Reading an antibody interface on a Sel1 repeat protein

A tryptophan offers its broad ring at one side of our site, which lies on a bacterial Sel1 repeat family protein. The binder is an antibody Fv, with each chain numbered sequentially. Every structure and every effect on binding described here is computed by a model, and none is measured.

Target: MNLQEFKNRLAANNPPQDIPLPLQALWYEAKGDWDQAHHLAQSAGDAAGAWVHAYLHRKEGDLSNAAYWYSRAGKTVSQLPLKAEWEEITQALLQQQS

Starting antibody: VH: QVQLQESGPGLVKPSETLSLTCTVSGFSISDNNWHWVRQAPGKGLEWLGVIEHRGTTFYNTPFTSRLTISVDTSKNQFSLKLSSVTAADTAVYYCARNRAGGFNHWGQGTLVTVSS VL: EIVLTQSPDFQSVTPKEKVTITCRASQSVDELLHWYQQKPDQSPKLLIKHASTLASGIPSRFSGSGSGTDFTLTINSLEAEDAATYYCQQSDNQLRTFGQGTKLEIK

Backbone model:
Amino acid sequence: MNLQEFKNRLAANNPPQDIPLPLQALWYEAKGDWDQAHHLAQSAGDAAGAWVHAYLHRKEGDLSNAAYWYSRAGKTVSQLPLKAEWEEITQALLQQQS
Amino acid sequence: QVQLQESGPGLVKPSETLSLTCTVSGFSISDNNWHWVRQAPGKGLEWLGVIEHRGTTFYNTPFTSRLTISVDTSKNQFSLKLSSVTAADTAVYYCARNRAGGFNHWGQGTLVTVSS
Amino acid sequence: EIVLTQSPDFQSVTPKEKVTITCRASQSVDELLHWYQQKPDQSPKLLIKHASTLASGIPSRFSGSGSGTDFTLTINSLEAEDAATYYCQQSDNQLRTFGQGTKLEIK
């Protein structure tokens, strides 16, 4: 699945269930369900989950917590617009599947 | 259901410390960011500060020398202390929960009057 | 400090009309701008989060748009119960700020 195919799936009522939890979290966030996105990212327990978790706290305006989770993900704090960071993370995680 | 309730004295003398407590029910205080906001009579909303779930605090610039926000996890409460109050500190004080970027839960507000 | 300036400060409005309220930030806040409704003697209520996302339970006649520095709250068909004061608020940094408010009254 590439980035455009993932974006096309935002028209559905539910995310693809056969993708990892961090990608499902990004789907819910794009749909405006921050709480479900946060739950899924937290549940993943890996670096991909930590990266999505950091993005979610940046979007929340909780910048101290975002910095903590960027560090857990092995990333620096993003300076991209939020929509651009969403695409960066989504594309990176989709490439890790292949 | 998440519910927030402010409590404390409604009247405070000038130069004393204003002290309020917000009691949280329906959620653990440890996993959220907790804010104080006030509104002077007939005026707009003024953000005072936050205590984040890891204990870090940020205060609005005019209040950095007078404001303390703290958490009591055993009582599921967080509190506000504002020292050296004047009549300008008369306001309705709200506690609020930040989740997903906005303040999605607010207390009912409590009026604190600073008067001799 | 990020200053939010709302326009207008006050507007007298007729039911069924479309109403727009603007919020301008002194610097970019990306999409991290939120809108609240406050009726007399009540706590503020979240209407719109992240510029354009409707909060839970909010009627669809409310909508928001914008990013960066210029934001708009729209009420597409005003109802009498929409008479209130409206505030914008940014969360782009730890130090939150509110706009000064816009009061809507019914003619």
């Amino acid at each position: 699945m590439n980035l455009q195919e993932f974006k096309n799936r935002l028209a559905a009522n539910n995310p693809p269930q056969d993708i990892p939890l961090p990608l499902q979290a990004l789907w819910y966030e794009a749909k405006g369900d921050w709480d479900q996105a946060h739950h899924l990212a937290q549940s993943a327990g890996d670096a991909a989950g930590a990266w999505v978790h950091a993005y979610l706290h940046r979007k929340e305006g909780d910048l101290s917590n975002a910095a903590y989770w960027y560090s857990r993900a092995g990333k620096t704090v993003s300076q991209l617009p939020l929509k651009a960071e969403w695409e960066e993370i989504t594309q990176a995680l989709l490439q890790q599947q292949s | 259901q998440v519910q927030l309730q402010e409590s404390g004295p409604g009247l405070v003398k000038p130069s004393e410390t204003l002290s309020l407590t917000c009691t949280v029910s329906g959620f653990s205080i440890s996993d959220n960011n907790w804010h104080w906001v006030r509104q002077a009579p007939g005026k707009g909303l003024e953000w005072l500060g936050v205590i984040e779930h890891r204990g870090t605090t940020f205060y609005n610039t005019p209040f950095t020398s007078r404001l303390t926000i703290s958490v009591d996890t055993s009582k599921n409460q967080f509190s506000l202390k504002l020292s050296s109050v004047t009549a300008a500190d008369t306001a309705v004080y709200y506690c609020a929960r930040n989740r997903a970027g906005g303040f999605n839960h607010w207390g009912q507000g409590t009026l604190v009057t600073v008067s001799s | 400090e990020i200053v939010l300036t709302q326009s207008p400060d006050f507007q007298s409005v007729t039911p069924k009309e479309k109403v727009t309220i603007t919020c301008r930030a002194s610097q970019s806040v990306d999409e991290l701008l939120h809108w609240y409704q406050q009726k007399p003697d009540q706590s503020p209520k979240l209407l719109i989060k992240h510029a354009s996302t409707l909060a839970s339970g909010i009627p669809s006649r409310f909508s928001g748009s914008g990013s960066g520095t210029d934001f708009t709250l729209t009420i597409n068909s005003l109802e009498a119960e929409d008479a209130a004061t409206y505030y914008c608020q940014q969360s782009d940094n730890q130090l939150r700020t509110f706009g000064q408010g816009t009061k809507l009254e019914i003619k």

At the start, that tryptophan, target Trp34, meets heavy-chain Arg99 and Ala100. The heavy chain also reaches target Asp62, Ser64 and Asn65, where a loop runs into a helix, while the light chain gathers around target Lys59, Leu82 and Lys83. Each mutant makes one swap in the incumbent, the best design so far, and is judged against it.

Per the model, heavy-chain A100N in CDR-H3 probably impairs recognition of the target. Alanine rests against target Trp34 while its backbone hydrogen-bonds to target Glu60. Asparagine keeps the ring contact but loses the bond, perhaps because its extra bulk shifts the backbone. Alanine stays.

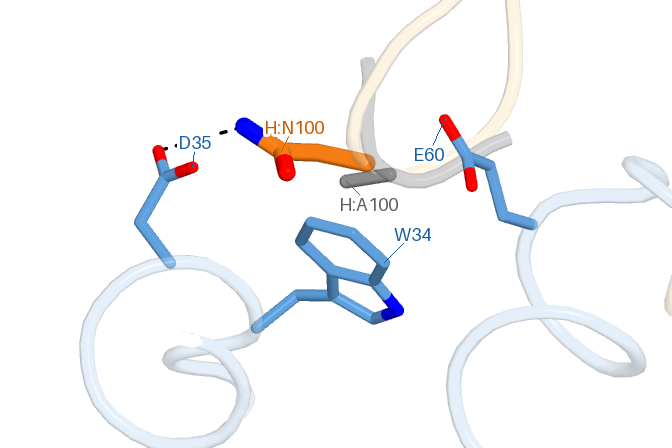
Heavy-chain A100N, with the old side chain gray, the new one orange, and target Trp34, Asp35 and Glu60 blue. Only one of the repeated predictions is pictured each time, with dashes for its possible hydrogen bonds; the text counts only contacts that most of the models share.

Looking at heavy-chain N98K, also in CDR-H3, the predicted binding verdict is neutral. Asparagine only grazes target Glu60, whereas lysine hydrogen-bonds to its backbone. Meanwhile heavy-chain His53 loses its bond to target Asn65, so gain and loss may cancel. The incumbent stands.

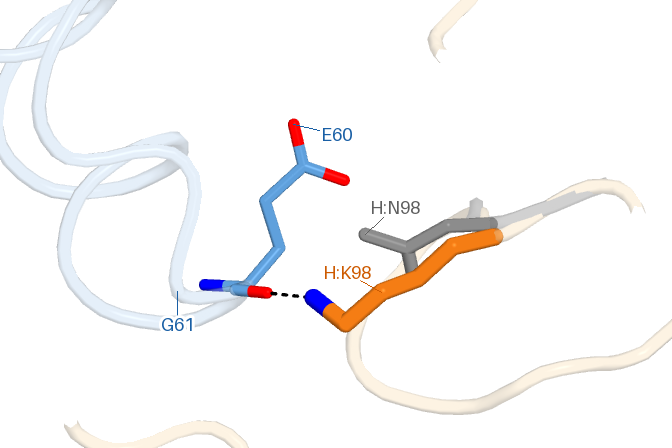
Heavy-chain N98K beside target Glu60 and Gly61.

Heavy-chain G101Y on the target: probable impairment, and a large one, by the model's estimate. This CDR-H3 glycine brushes target Lys59 and Glu60, and with tyrosine the model cannot place the antibody reliably. The loop may need glycine's small size or backbone freedom, and it keeps glycine.

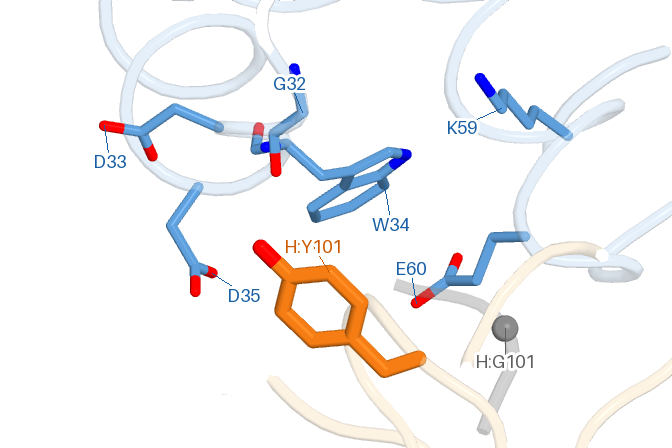
Heavy-chain G101Y laid onto the earlier design's pose, near target Trp34, Asp35, Lys59 and Glu60.

With heavy-chain N33L in CDR-H1, this binder is predicted to grip the target about the same. A hydrogen bond to target Asp62 gives way to packing against Glu60 and Asp62. That packing may offset losses elsewhere: heavy-chain His53 releases target Asn65, and heavy-chain Arg54 leaves target Tyr68. The swap is not kept.

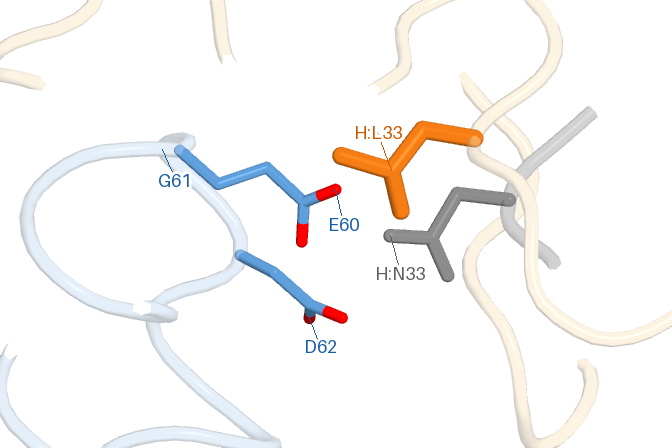
Heavy-chain N33L beside target Glu60, Gly61 and Asp62.

Per the model, heavy-chain R99M in CDR-H3 probably weakens recognition. Arginine lies against target Trp34, forms a salt bridge with Asp35 and hydrogen-bonds to His38. Methionine merely leans on Asp35. New bonds to target Glu60 and Gly61 form elsewhere, but apparently cannot make up for leaving that acid without its polar partner. Arginine stays.

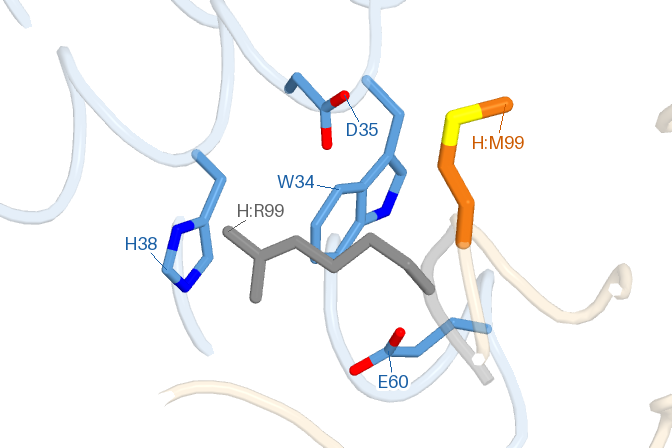
Heavy-chain R99M with target Trp34, Asp35, His38 and Glu60.

Looking at light-chain L32Y in CDR-L1, the computed verdict is strongly unfavorable. Leucine nestles against target Lys59 and Leu82, a reminder that lysine has a greasy stem beneath its charge. The mutant yields no trustworthy pose, possibly because the ring is too large for this spot, and is dropped.

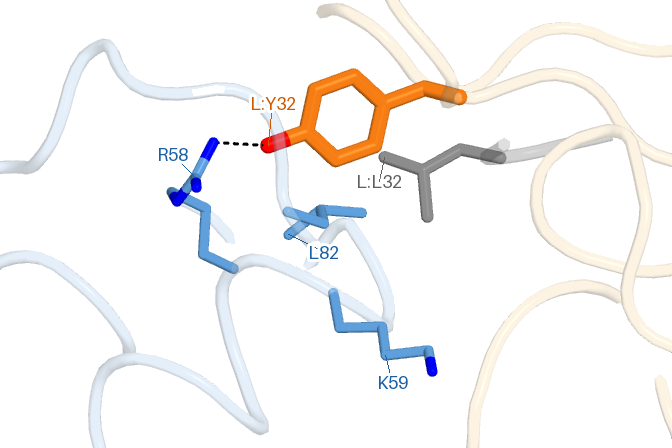
Light-chain L32Y with target Arg58, Lys59 and Leu82.

Light-chain D92Y on the target: probable improvement, according to the model. At this CDR-L3 position, aspartate and tyrosine both just skim target Leu63, so the contacts do not explain the gain. The mutant becomes the incumbent.

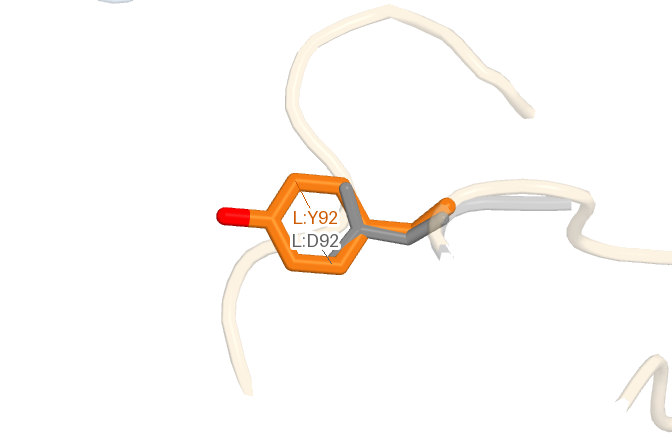
Light-chain D92Y, with no target residue close enough to draw.

With heavy-chain T56I in CDR-H2, the expected grip is about the same. Threonine and isoleucine each make only glancing contact with target Ser64, which suggests that the threonine hydroxyl contributes little in this design. Threonine remains.

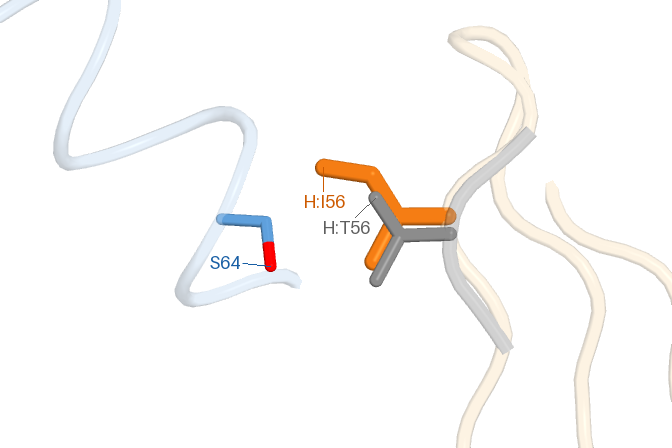
Heavy-chain T56I beside target Ser64.

Per the model, heavy-chain F58Y in CDR-H2 probably leaves recognition intact. Either ring scarcely reaches target Ser64, and the added hydroxyl finds no partner on the target. Heavy-chain Arg99 regains a bond to target His38 that had lapsed since the start, but the incumbent holds.

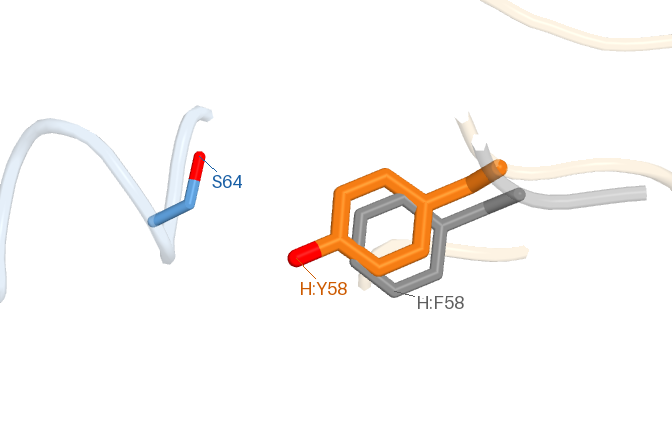
Heavy-chain F58Y beside target Ser64.

Looking at heavy-chain F103L in CDR-H3, the predicted verdict is favorable. Neither residue touches the target consistently. Elsewhere, heavy-chain Glu52 gains packing against target Asp62 and a hydrogen bond to the backbone of target Leu63, while heavy-chain Asn33 trades its bond to Asp62 for packing. The effect seems indirect, as if the smaller residue lets the loops settle differently. Leucine is carried forward.

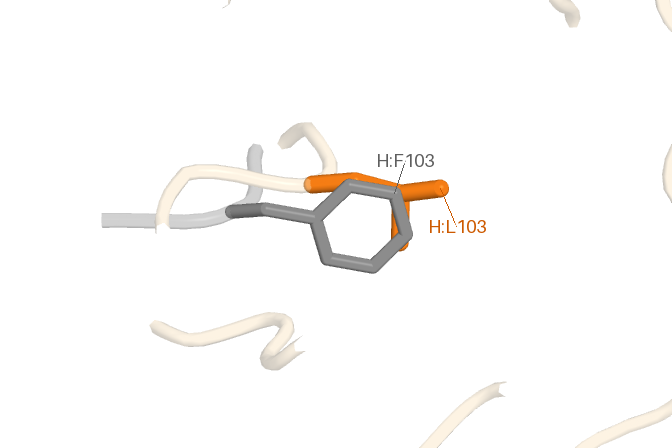
Heavy-chain F103L, with no target residue close enough to draw.

Heavy-chain H53T on the target: a predicted improvement. In the incumbent, this CDR-H2 histidine now only brushes target Asp62 and Asn65. Threonine hydrogen-bonds to both and packs against Asp62, so a short side chain with a hydroxyl seems to fit this polar corner better. Heavy-chain Arg54 loses its bond to target Asn65 and light-chain Gln94 leaves target Leu63, yet the mutant takes over as incumbent.

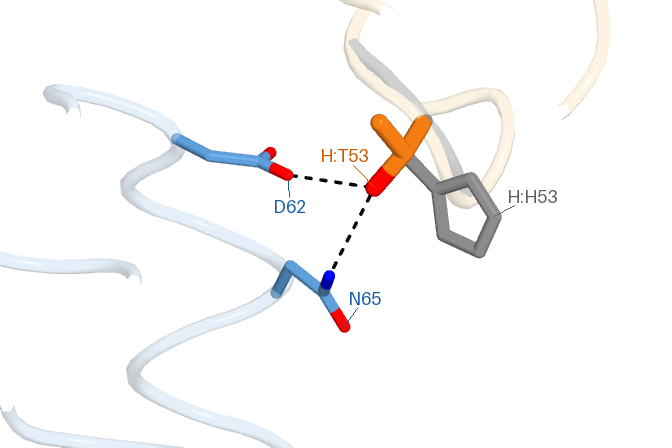
Heavy-chain H53T with target Asp62 and Asn65.

With heavy-chain T56N, the modelled grip is about unchanged. By now threonine packs against target Ser64 and hydrogen-bonds to it, and asparagine, another small polar residue, does likewise. Heavy-chain Glu52 and light-chain Arg96 lose their packing against target Leu63 at no evident cost. Threonine is retained.

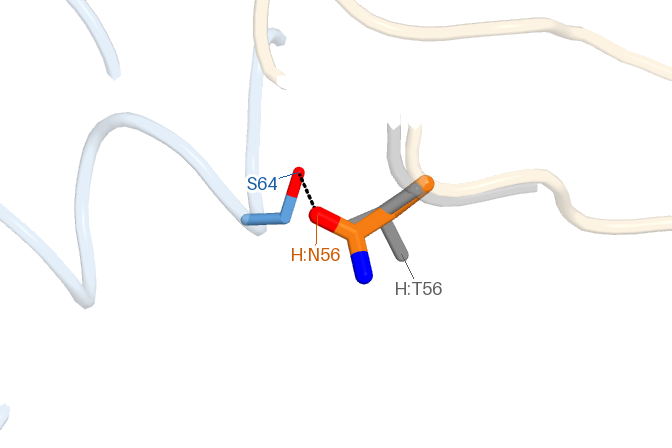
Heavy-chain T56N beside target Ser64.

Per the model, heavy-chain R54Y in CDR-H2 probably impairs recognition. Arginine stretches across target Asn65 and Tyr68, while tyrosine keeps only Asn65. Target Leu63 also exchanges packing with heavy-chain Glu52 for light-chain Gln94. A flexible, positively charged side chain plausibly meets the Tyr68 ring better than a second rigid ring can. The swap is discarded.

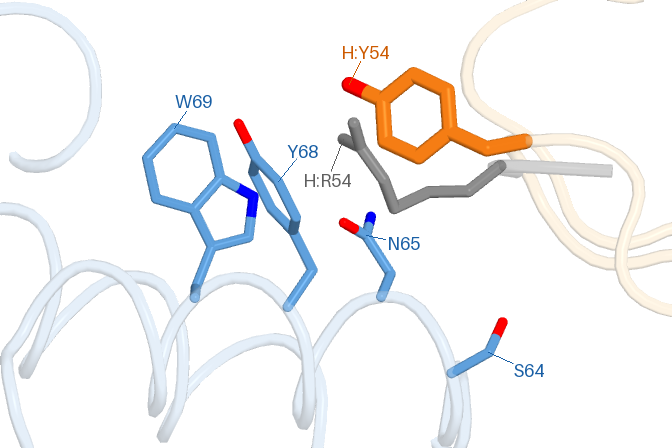
Heavy-chain R54Y with target Ser64, Asn65, Tyr68 and Trp69.

Looking at heavy-chain R99H, the computed verdict is neutral. Histidine gives up the packing against target Trp34 and replaces the salt bridge to Asp35 with a hydrogen bond. Recall that methionine, in an earlier incumbent, also lost Trp34 but offered no such bond. Together they suggest that a polar partner for Asp35 matters most here. Arginine stays.

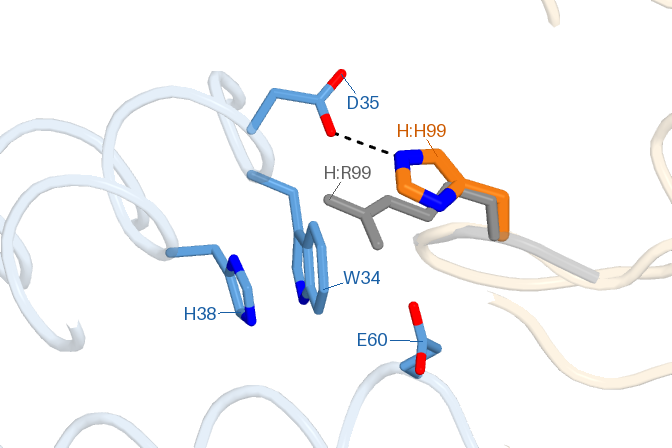
Heavy-chain R99H with target Trp34, Asp35, His38 and Glu60.

Heavy-chain N98G on the target: probable impairment, in the model's view. The incumbent's asparagine now hydrogen-bonds to the backbone of target Glu60, as lysine did earlier, whereas glycine hardly reaches it. Losing that bond, and perhaps loosening the loop, could explain the decline. Asparagine is kept.

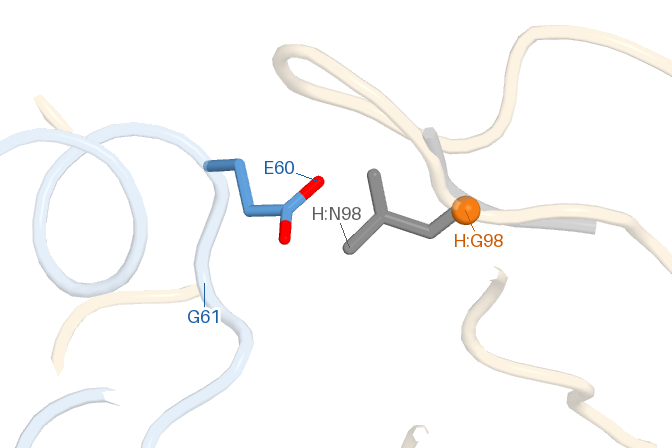
Heavy-chain N98G beside target Glu60 and Gly61.

The best design overall carries light-chain D92Y with heavy-chain F103L and H53T. It is predicted to bind far better than the start, and its interface is modelled with confidence.

Final antibody: VH: QVQLQESGPGLVKPSETLSLTCTVSGFSISDNNWHWVRQAPGKGLEWLGVIETRGTTFYNTPFTSRLTISVDTSKNQFSLKLSSVTAADTAVYYCARNRAGGLNHWGQGTLVTVSS VL: EIVLTQSPDFQSVTPKEKVTITCRASQSVDELLHWYQQKPDQSPKLLIKHASTLASGIPSRFSGSGSGTDFTLTINSLEAEDAATYYCQQSYNQLRTFGQGTKLEIK

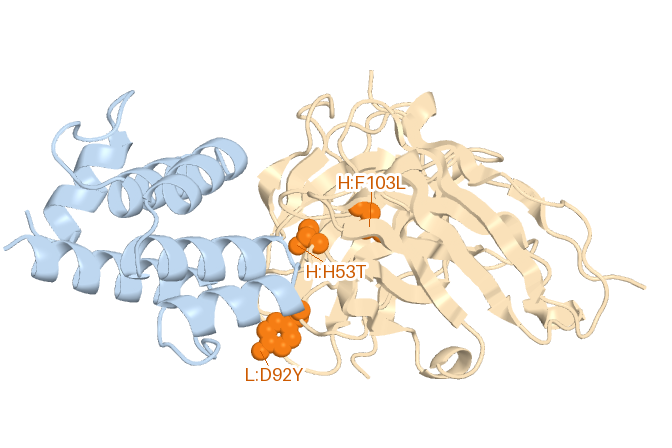
The final complex, with the target pale blue, the binder pale orange and the changed side chains as orange spheres.

What does this target want? In heavy-chain CDR-H3, the predictions favor a side chain at 98 that can hydrogen-bond to the backbone of target Glu60, arginine or histidine at 99 for target Asp35, and small residues at 100 and 101. In CDR-H2 they favor threonine at 53 for target Asp62 and Asn65, and arginine at 54 for target Tyr68. Heavy-chain positions 33, 56 and 58 tolerate the swaps tried.

On the light chain, the predictions favor Leu32 against target Lys59 and Leu82. Light-chain Glu31, which salt-bridges target Lys59 and Lys83, and heavy-chain Glu52, which bonds to target Leu63 and Ser64, also carry the modelled interface, though neither is varied. Light-chain Tyr92 and heavy-chain Leu103 are preferred despite little or no direct contact. The predictions argue against tyrosine at light-chain 32 or heavy-chain 54 and 101, and against swaps that remove CDR-H3's polar bonds to target Asp35 and Glu60.